Designing a minibinder against the acetylase RimI

The target is RimI from Actinopolymorpha, an enzyme that acetylates ribosomal protein S18.

Target sequence: MRVVIHVRRYQASDRPQIRTLHDRVWPPWHKGPEPPGWFTDLERIEECYLAFWVAVEERDGSEVLVGMVGADLPGADVPPHLVEGRAKLAHLSRMRIAPECRRQGVGARLCGTLVDWAAANELEAVVTNTPSNNPPARSLYRKVGFTEVGTTVVGPAELMWFDLPFQGGVRTL

The site combines a loop rich in tryptophan and proline, from Trp26 to Phe39, with a neighboring helix, strands and loops around Asp77 and Gly155. The binder has 81 residues and is mostly helical.

Starting binder: MEELFKRLLKAAKEVLKEEGLEGKIKEIESMIRHFLGTRKGKIVIKTELDKIKDEEEKDEYFKQIIRFMISFFDFGMFFNF

The predicted pose of the binder on its target:
């Protein structure tokens, strides 16, 4: 039996389920109180993202959100070598997959949709990062076509950076 | 942005002293620089500071941010914005 999951553009009516999905999976290991408005971007998706997608599963006549991903503009936290000389660049962020839907290719479909959008909109590349100690995310990004290009250290963490160029070569740090 | 960094760093020094974690100042400083560099961090700060009129309340909000950052030390993980 195959569960039917499809990927589509975010709609404003998705916001309650987006917050619910985020709360289910982000990040269960932290223990500090979340500052007010810390995830305001998920309440203001139209303003904060170039494009945003959801993965939905039909259950009992309704759509249930089981995944999300967004494309926003890169910030100053992105290593300069990945940004310099690229006028049109997207940053992949807010990748979330419901635990019960993992290992069904949902992440690859979300990322692939974002990458196809970036190519269709003539972006020069997509970049992203994940903690170096996150093998599932690293494997997913490599499967989708990203290249691991180096790390940065922030506080107690090491971040692995990924580059997926549509023109020119992969930029290593 | 220079002013915001200075206020966050001041809050960091105060909270770290309260928690007995003065040795973590370099790690917190790097997290502050990262946070302020992200688009999401800029949006959060602008959105929330625009709601706060009282300077003492702004300082308390900055301390909340620092306490949240400190909460990730026990896990050795970095939260991504």
């Amino acid at each position: 039996m195959r569960v039917v999951i499809h990927v589509r553009r975010y709609q404003a009516s998705d916001r309650p389920q987006i917050r619910t999905l985020h709360d289910r999976v982000w990040p269960p290991w932290h223990k500090g109180p979340e500052p007010p408005g810390w995830f305001t971007d998920l309440e203001r998706i139209e303003e904060c993202y170039l494009a945003f997608w959801v993965a939905v599963e039909e259950r009992d006549g309704s759509e249930v959100l089981v995944g999300m991903v967004g494309a926003d503009l890169p910030g100053a936290d992105v290593p300069p070598h990945l940004v310099e000389g690229r006028a049109k660049l997207a940053h992949l962020s807010r990748m979330r997959i419901a635990p019960e839907c993992r290992r069904q290719g949902v992440g690859a479909r979300l990322c692939g949709t974002l990458v196809d959008w970036a190519a269709a909109n003539e972006l020069e590349a997509v970049v992203t990062n994940t903690p170096s100690n996150n093998p599932p995310a690293r494997s997913l990004y490599r499967k989708v076509g990203f290249t691991e290009v180096g790390t940065t250290v922030v506080g107690p963490a090491e971040l692995m950076w990924f580059d997926l160029p549509f023109q020119g070569g992969v930029r290593t740090l | 942005m220079e002013e915001l960094f200075k206020r966050l760093l001041k809050a960091a020094k105060e909270v770290l002293k309260e928690e007995g974690l003065e040795g973590k100042i370099k790690e917190i400083e790097s997290m502050i620089r990262h946070f302020l560099g992200t688009r999401k961090g800029k949006i959060v700060i602008k959105t929330e500071l625009d709601k706060i009129k009282d300077e003492e309340e702004k300082d308390e909000y900055f301390k909340q941010i620092i306490r949240f950052m400190i909460s990730f030390f026990d896990f050795g993980m970095f939260f991504n914005f």

All structures and binding outcomes here are computed predictions, not measurements. Each candidate edits the baseline, the best binder so far, and is compared with it.

Q: Gly37, in the binder's second helix, makes a backbone hydrogen bond with target Ala76. Does Gly37→Leu reduce predicted affinity?

A: No, it raises it, and this candidate becomes the baseline. Leucine keeps the bond and rests against target Ala76 and Asp77, probably covering surface that glycine, lacking a side chain, leaves open.

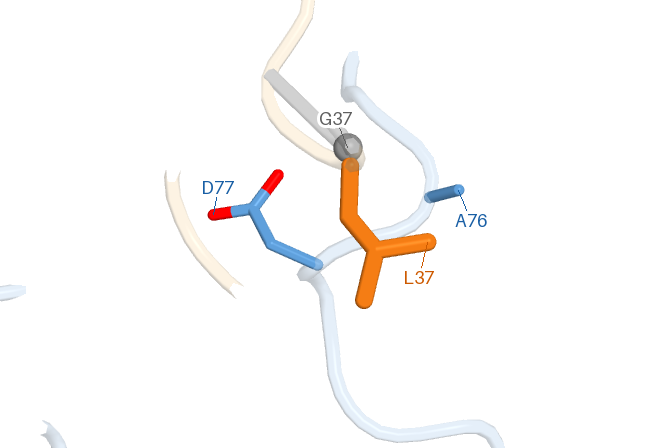
Gly37→Leu beside target Ala76 and Asp77, with the old residue gray, the new one orange and target residues blue. Here and below, any dashes link polar atoms that lie close in one sampled model; only those that persist from model to model count as bonds in the text.

Q: Binder Ile43, in the third helix, touches target Cys48, while loop residue Gly76 grazes target Asn133. Should Ile43→Leu with Gly76→Val go into affinity maturation?

A: Optional; predicted binding seems unaffected, so the baseline stays. Leucine trades Cys48 for target Thr40 and Asp41, apparently an even exchange, and valine still only grazes Asn133.

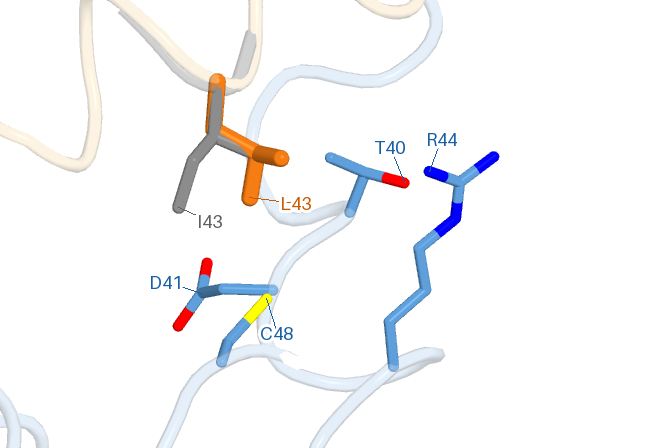
Ile43→Leu with target Thr40, Asp41, Arg44 and Cys48.

Q: In the binder's second helix, Met31 lies against target Val154, Gly155 and Pro156, and Phe35 against target Trp38. Is Met31→Leu with Phe35→Tyr likely to gain or lose affinity?

A: It is predicted to lose affinity and is dropped. Tyrosine keeps the Trp38 contact, but leucine only brushes Val154 and Gly155. Methionine's longer, flexible chain may fit better, though the pair leaves the cause uncertain.

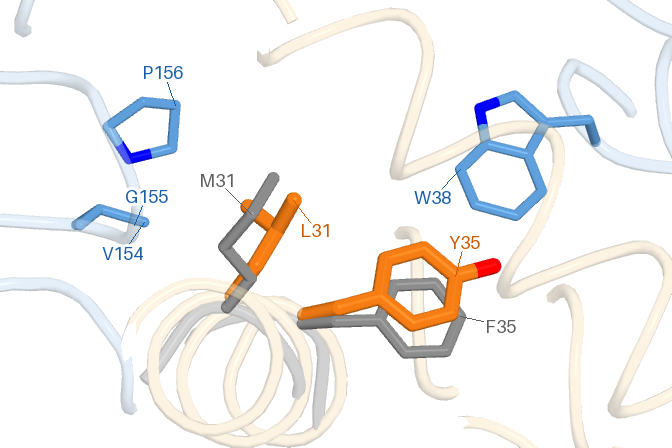
Met31→Leu and Phe35→Tyr with target Trp38, Val154, Gly155 and Pro156.

Q: In the baseline's tail loop, Met77 lightly touches target Pro131 and Asn133, and Phe79 skims target Trp26. Does Met77→Phe with Phe79→Pro strengthen the binder's hold?

A: Yes, modelled binding strengthens, and both edits join the baseline. Phe77 nestles against target Trp26, Trp29 and Pro131. Pro79 meets Trp26, and its backbone hydrogen-bonds to target Trp38. The backbone of binder Asn80 also gains a bond to target Arg94. An aromatic ring plausibly suits these tryptophans while proline steadies the tail, but neither edit can take sole credit.

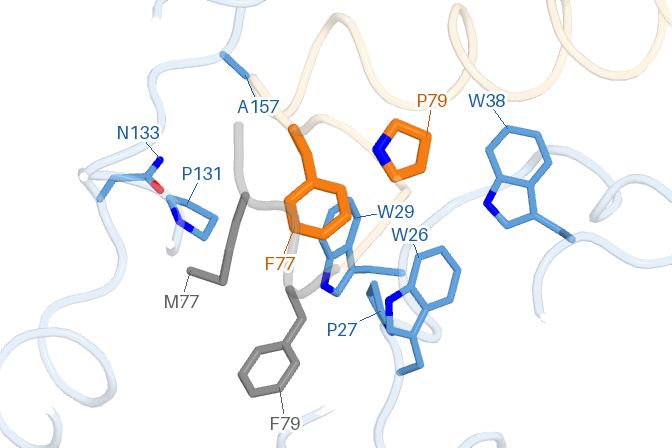
Met77→Phe and Phe79→Pro among target Trp26, Trp29, Trp38 and Pro131.

Q: Binder Phe68, in the fourth helix, spans target His30, Pro33, Glu34, Pro35 and Trp38, while Pro79 engages target Trp26 and Trp38. Does Phe68→Glu with Pro79→Gly weaken or strengthen the grip?

A: It weakens the predicted grip, so the baseline stands. Glutamate retains only Pro35 and Trp38, and glycine makes no lasting contact. A charge on this largely nonpolar surface and a looser tail could each contribute.

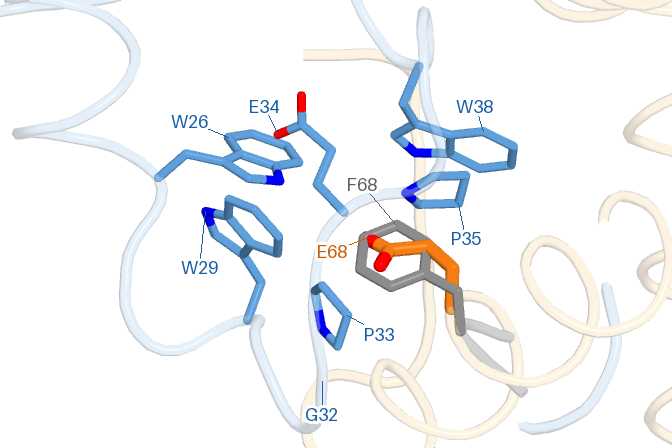
Phe68→Glu beside the target loop, including Pro33, Glu34, Pro35 and Trp38.

Q: Binder Gln64, in the fourth helix, just reaches target Pro35 and Pro36. Does Gln64→Ile strengthen binding?

A: No, predicted binding stays about the same, and the edit is not kept. Isoleucine settles against Pro35, but this nonpolar contact apparently adds little.

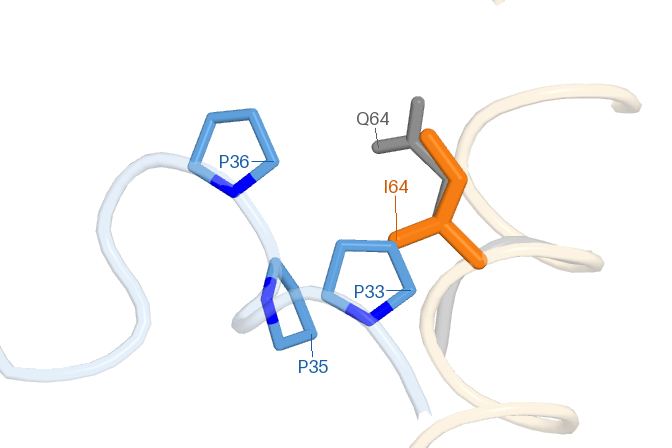
Gln64→Ile near target Pro33, Pro35 and Pro36.

Q: Binder Glu27, in the second helix, touches target Gly155, while Lys58, in the fourth, has no consistent partner. Does Glu27→Asp with Lys58→Arg reduce affinity?

A: No, it leaves predicted affinity as is, and the baseline remains. Aspartate touches Gly155 and target Pro156, while arginine finds no partner either. Both edits preserve charge, which may explain the tolerance.

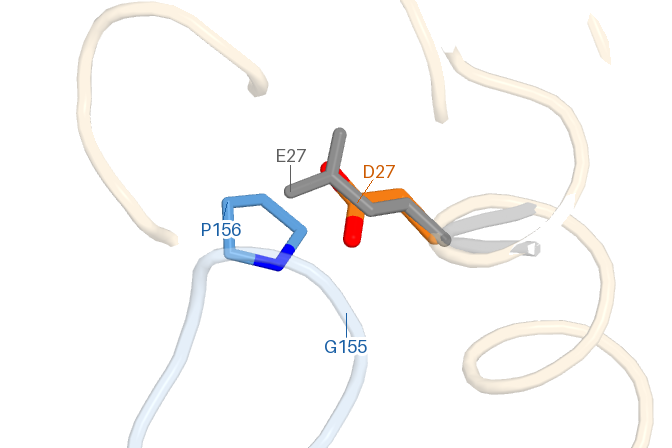
Glu27→Asp beside target Gly155 and Pro156.

Q: Binder Phe35 rests on target Trp38, and Phe68 covers Trp38 and target loop residues from His30 to Pro35. Should Phe35→Tyr with Phe68→Met go into affinity maturation?

A: No; the pair is predicted to undermine binding. Tyrosine stays on Trp38. Methionine keeps Pro35 and Trp38 and reaches target Trp26 and Phe39, but gives up His30, Pro33 and Glu34. A flexible chain may be a poor substitute for a flat ring here.

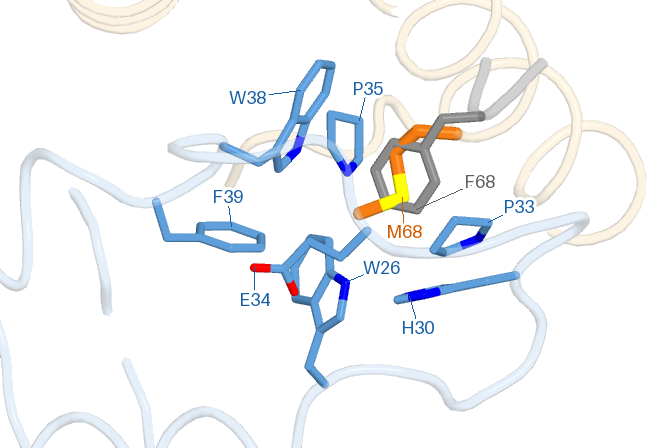
Phe68→Met with target Trp26, His30, Pro33, Glu34, Pro35, Trp38 and Phe39.

Q: Binder Glu27 touches target Gly155, and Val44, in the third helix, touches target Trp38. Is Glu27→Asp with Val44→Ile likely to gain or lose affinity?

A: Likely neither; predicted affinity holds, and the baseline is unchanged. Aspartate again adds target Pro156, and isoleucine keeps Trp38, suggesting room for a slightly larger side chain. Binder Thr47 loses its hydrogen bond to target Arg44 without evident net cost.

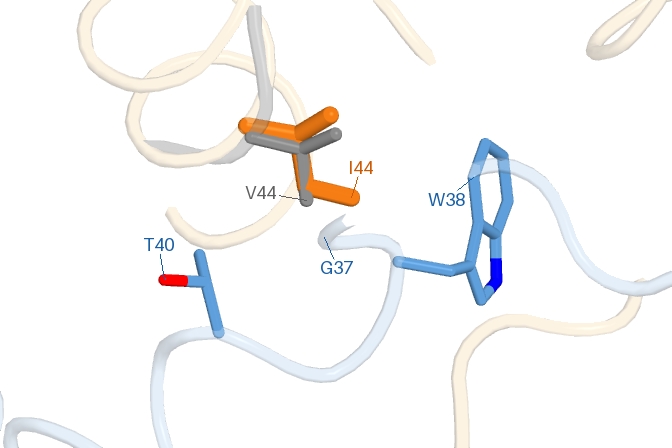
Val44→Ile beside target Gly37, Trp38 and Thr40.

Q: Binder Phe35 contacts target Trp38, and Ile43 contacts target Cys48. Does Phe35→Tyr with Ile43→Gln strengthen the hold?

A: No, modelled binding stays roughly where it was, and neither edit is adopted. Both keep their partners, so position 43 apparently accepts a polar side chain. Tyrosine's tolerance here also suggests that its companion edits, Met31→Leu and Phe68→Met, drove the earlier losses.

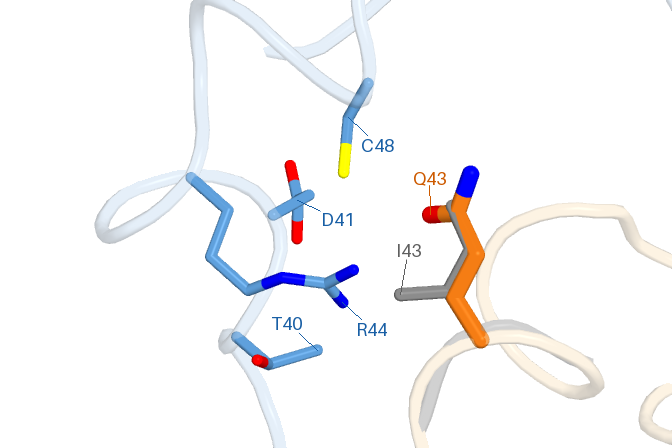
Ile43→Gln with target Thr40, Asp41, Arg44 and Cys48.

Q: Binder Leu4, in the first helix, makes no regular target contact. Does Leu4→Ala weaken or strengthen the grip?

A: Neither; the predicted grip is essentially unchanged, and leucine stays. Alanine also sits away from the target, which probably explains the result.

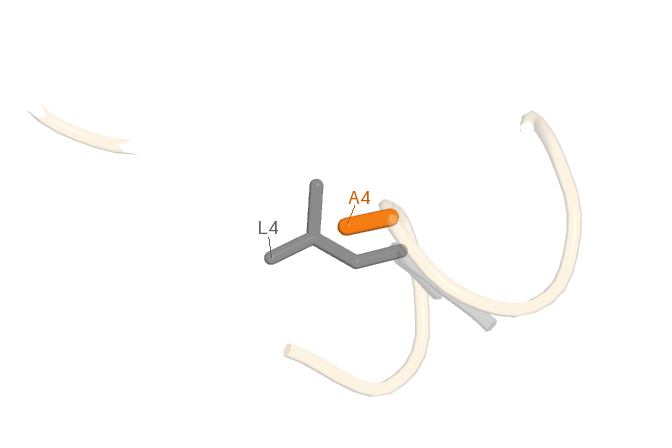
Leu4→Ala, with no target residue close enough to draw.

Q: Binder Leu37 touches target Ala76 and Asp77, now forming backbone hydrogen bonds with both, and Phe68 lies along the target's proline-rich loop. Does Leu37→Ile with Phe68→Leu strengthen binding?

A: No, predicted binding gets weaker, and the pair is set aside. Isoleucine touches both partners but loses the Asp77 bond. Leu68 reaches only target Pro35 and Trp38, suggesting that nonpolar character alone cannot replace the ring, although either edit could be costly.

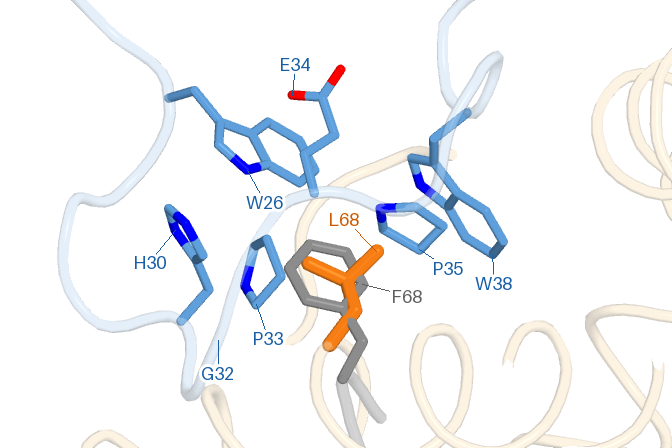
Phe68→Leu beside the target loop, including His30, Pro33, Glu34, Pro35 and Trp38.

Q: Binder Met31 contacts target Val154 and Pro156, and Phe68 contacts the target's proline-rich loop. Does Met31→Lys with Phe68→Met reduce affinity?

A: Yes, predicted affinity falls sharply, and the candidate is dropped. The binder cannot be placed reliably, so its contacts cannot explain the result. Putting a charge against a nonpolar patch may compound the loss of the ring.

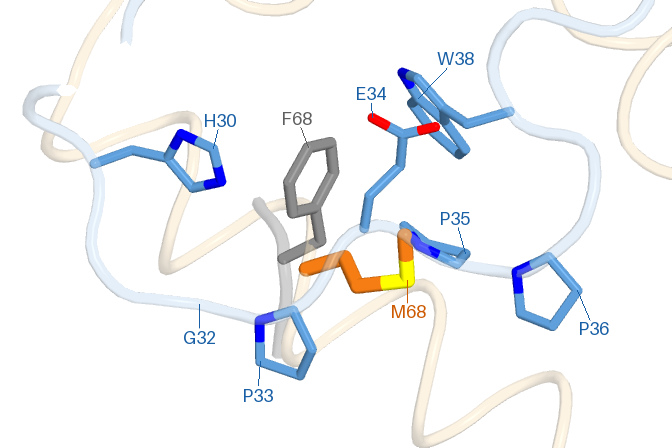
Phe68→Met laid onto the baseline's pose, near target His30, Pro33, Pro35 and Trp38.

Q: Binder Phe35 leans on target Trp38, and Lys42, in the third helix, grazes target Ala76. Should Phe35→Asp with Lys42→Arg go into affinity maturation?

A: No; the pair is predicted to undermine binding severely. Aspartate scarcely reaches Trp38, arginine has no stable contact, and binder Leu37 loses its side-chain contact with Ala76 and its bond to target Asp77. Replacing a ring with a short, charged group beside tryptophan is the likelier cause, though it is not tested alone.

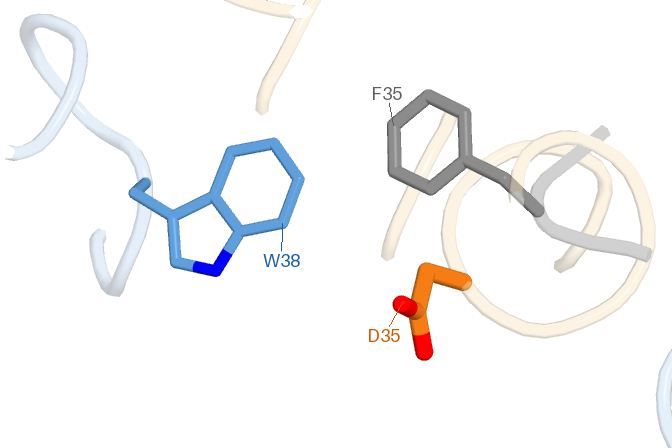
Phe35→Asp beside target Trp38.

Q: Binder Ser30, in the second helix, hydrogen-bonds to the backbone of target Gly155. Is Ser30→Thr likely to gain or lose affinity?

A: Likely neither; computed affinity holds, and serine stays. Threonine also carries a hydroxyl and keeps the bond, while its extra methyl group seems to add little.

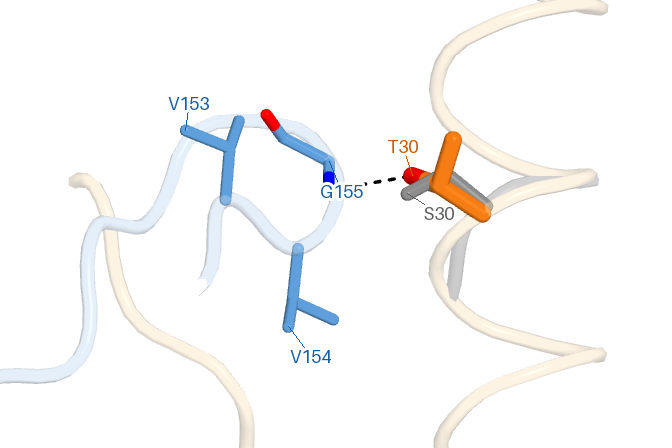
Ser30→Thr beside target Val153, Val154 and Gly155.

The best design overall carries Gly37→Leu, Met77→Phe and Phe79→Pro. It is predicted to bind better than the starting binder, with a confidently modelled interface.

Final binder: MEELFKRLLKAAKEVLKEEGLEGKIKEIESMIRHFLLTRKGKIVIKTELDKIKDEEEKDEYFKQIIRFMISFFDFGFFPNF

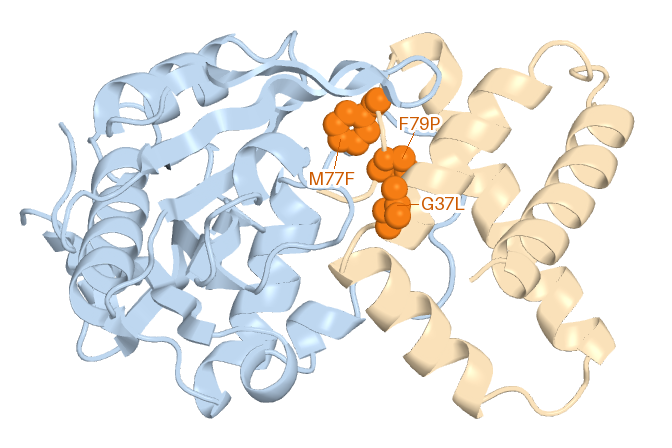
The final complex, with the target pale blue, the binder pale orange and the changed side chains as orange spheres.

The predictions favor broad nonpolar coverage of the target's tryptophans and prolines. On the binder, that means phenylalanine at 68, an aromatic ring at 35, and Phe77 together with Pro79 in the tail. They also favor leucine at 37 against target Ala76 and Asp77, and methionine at 31 against target Val154 and Pro156.

Polar contacts complete the modelled interface. A hydroxyl at binder position 30 bonds to target Gly155, and binder Lys40, never edited, forms a salt bridge with target Asp72. Binder positions 4, 27, 43, 44, 58, 64 and 76 tolerate the edits tried without clear gain.

The predictions argue against charges at binder positions 31, 35 and 68, and against removing the ring at 68. Every candidate with such an edit fares worse, although each also carries a second edit, so the individual costs remain inferences.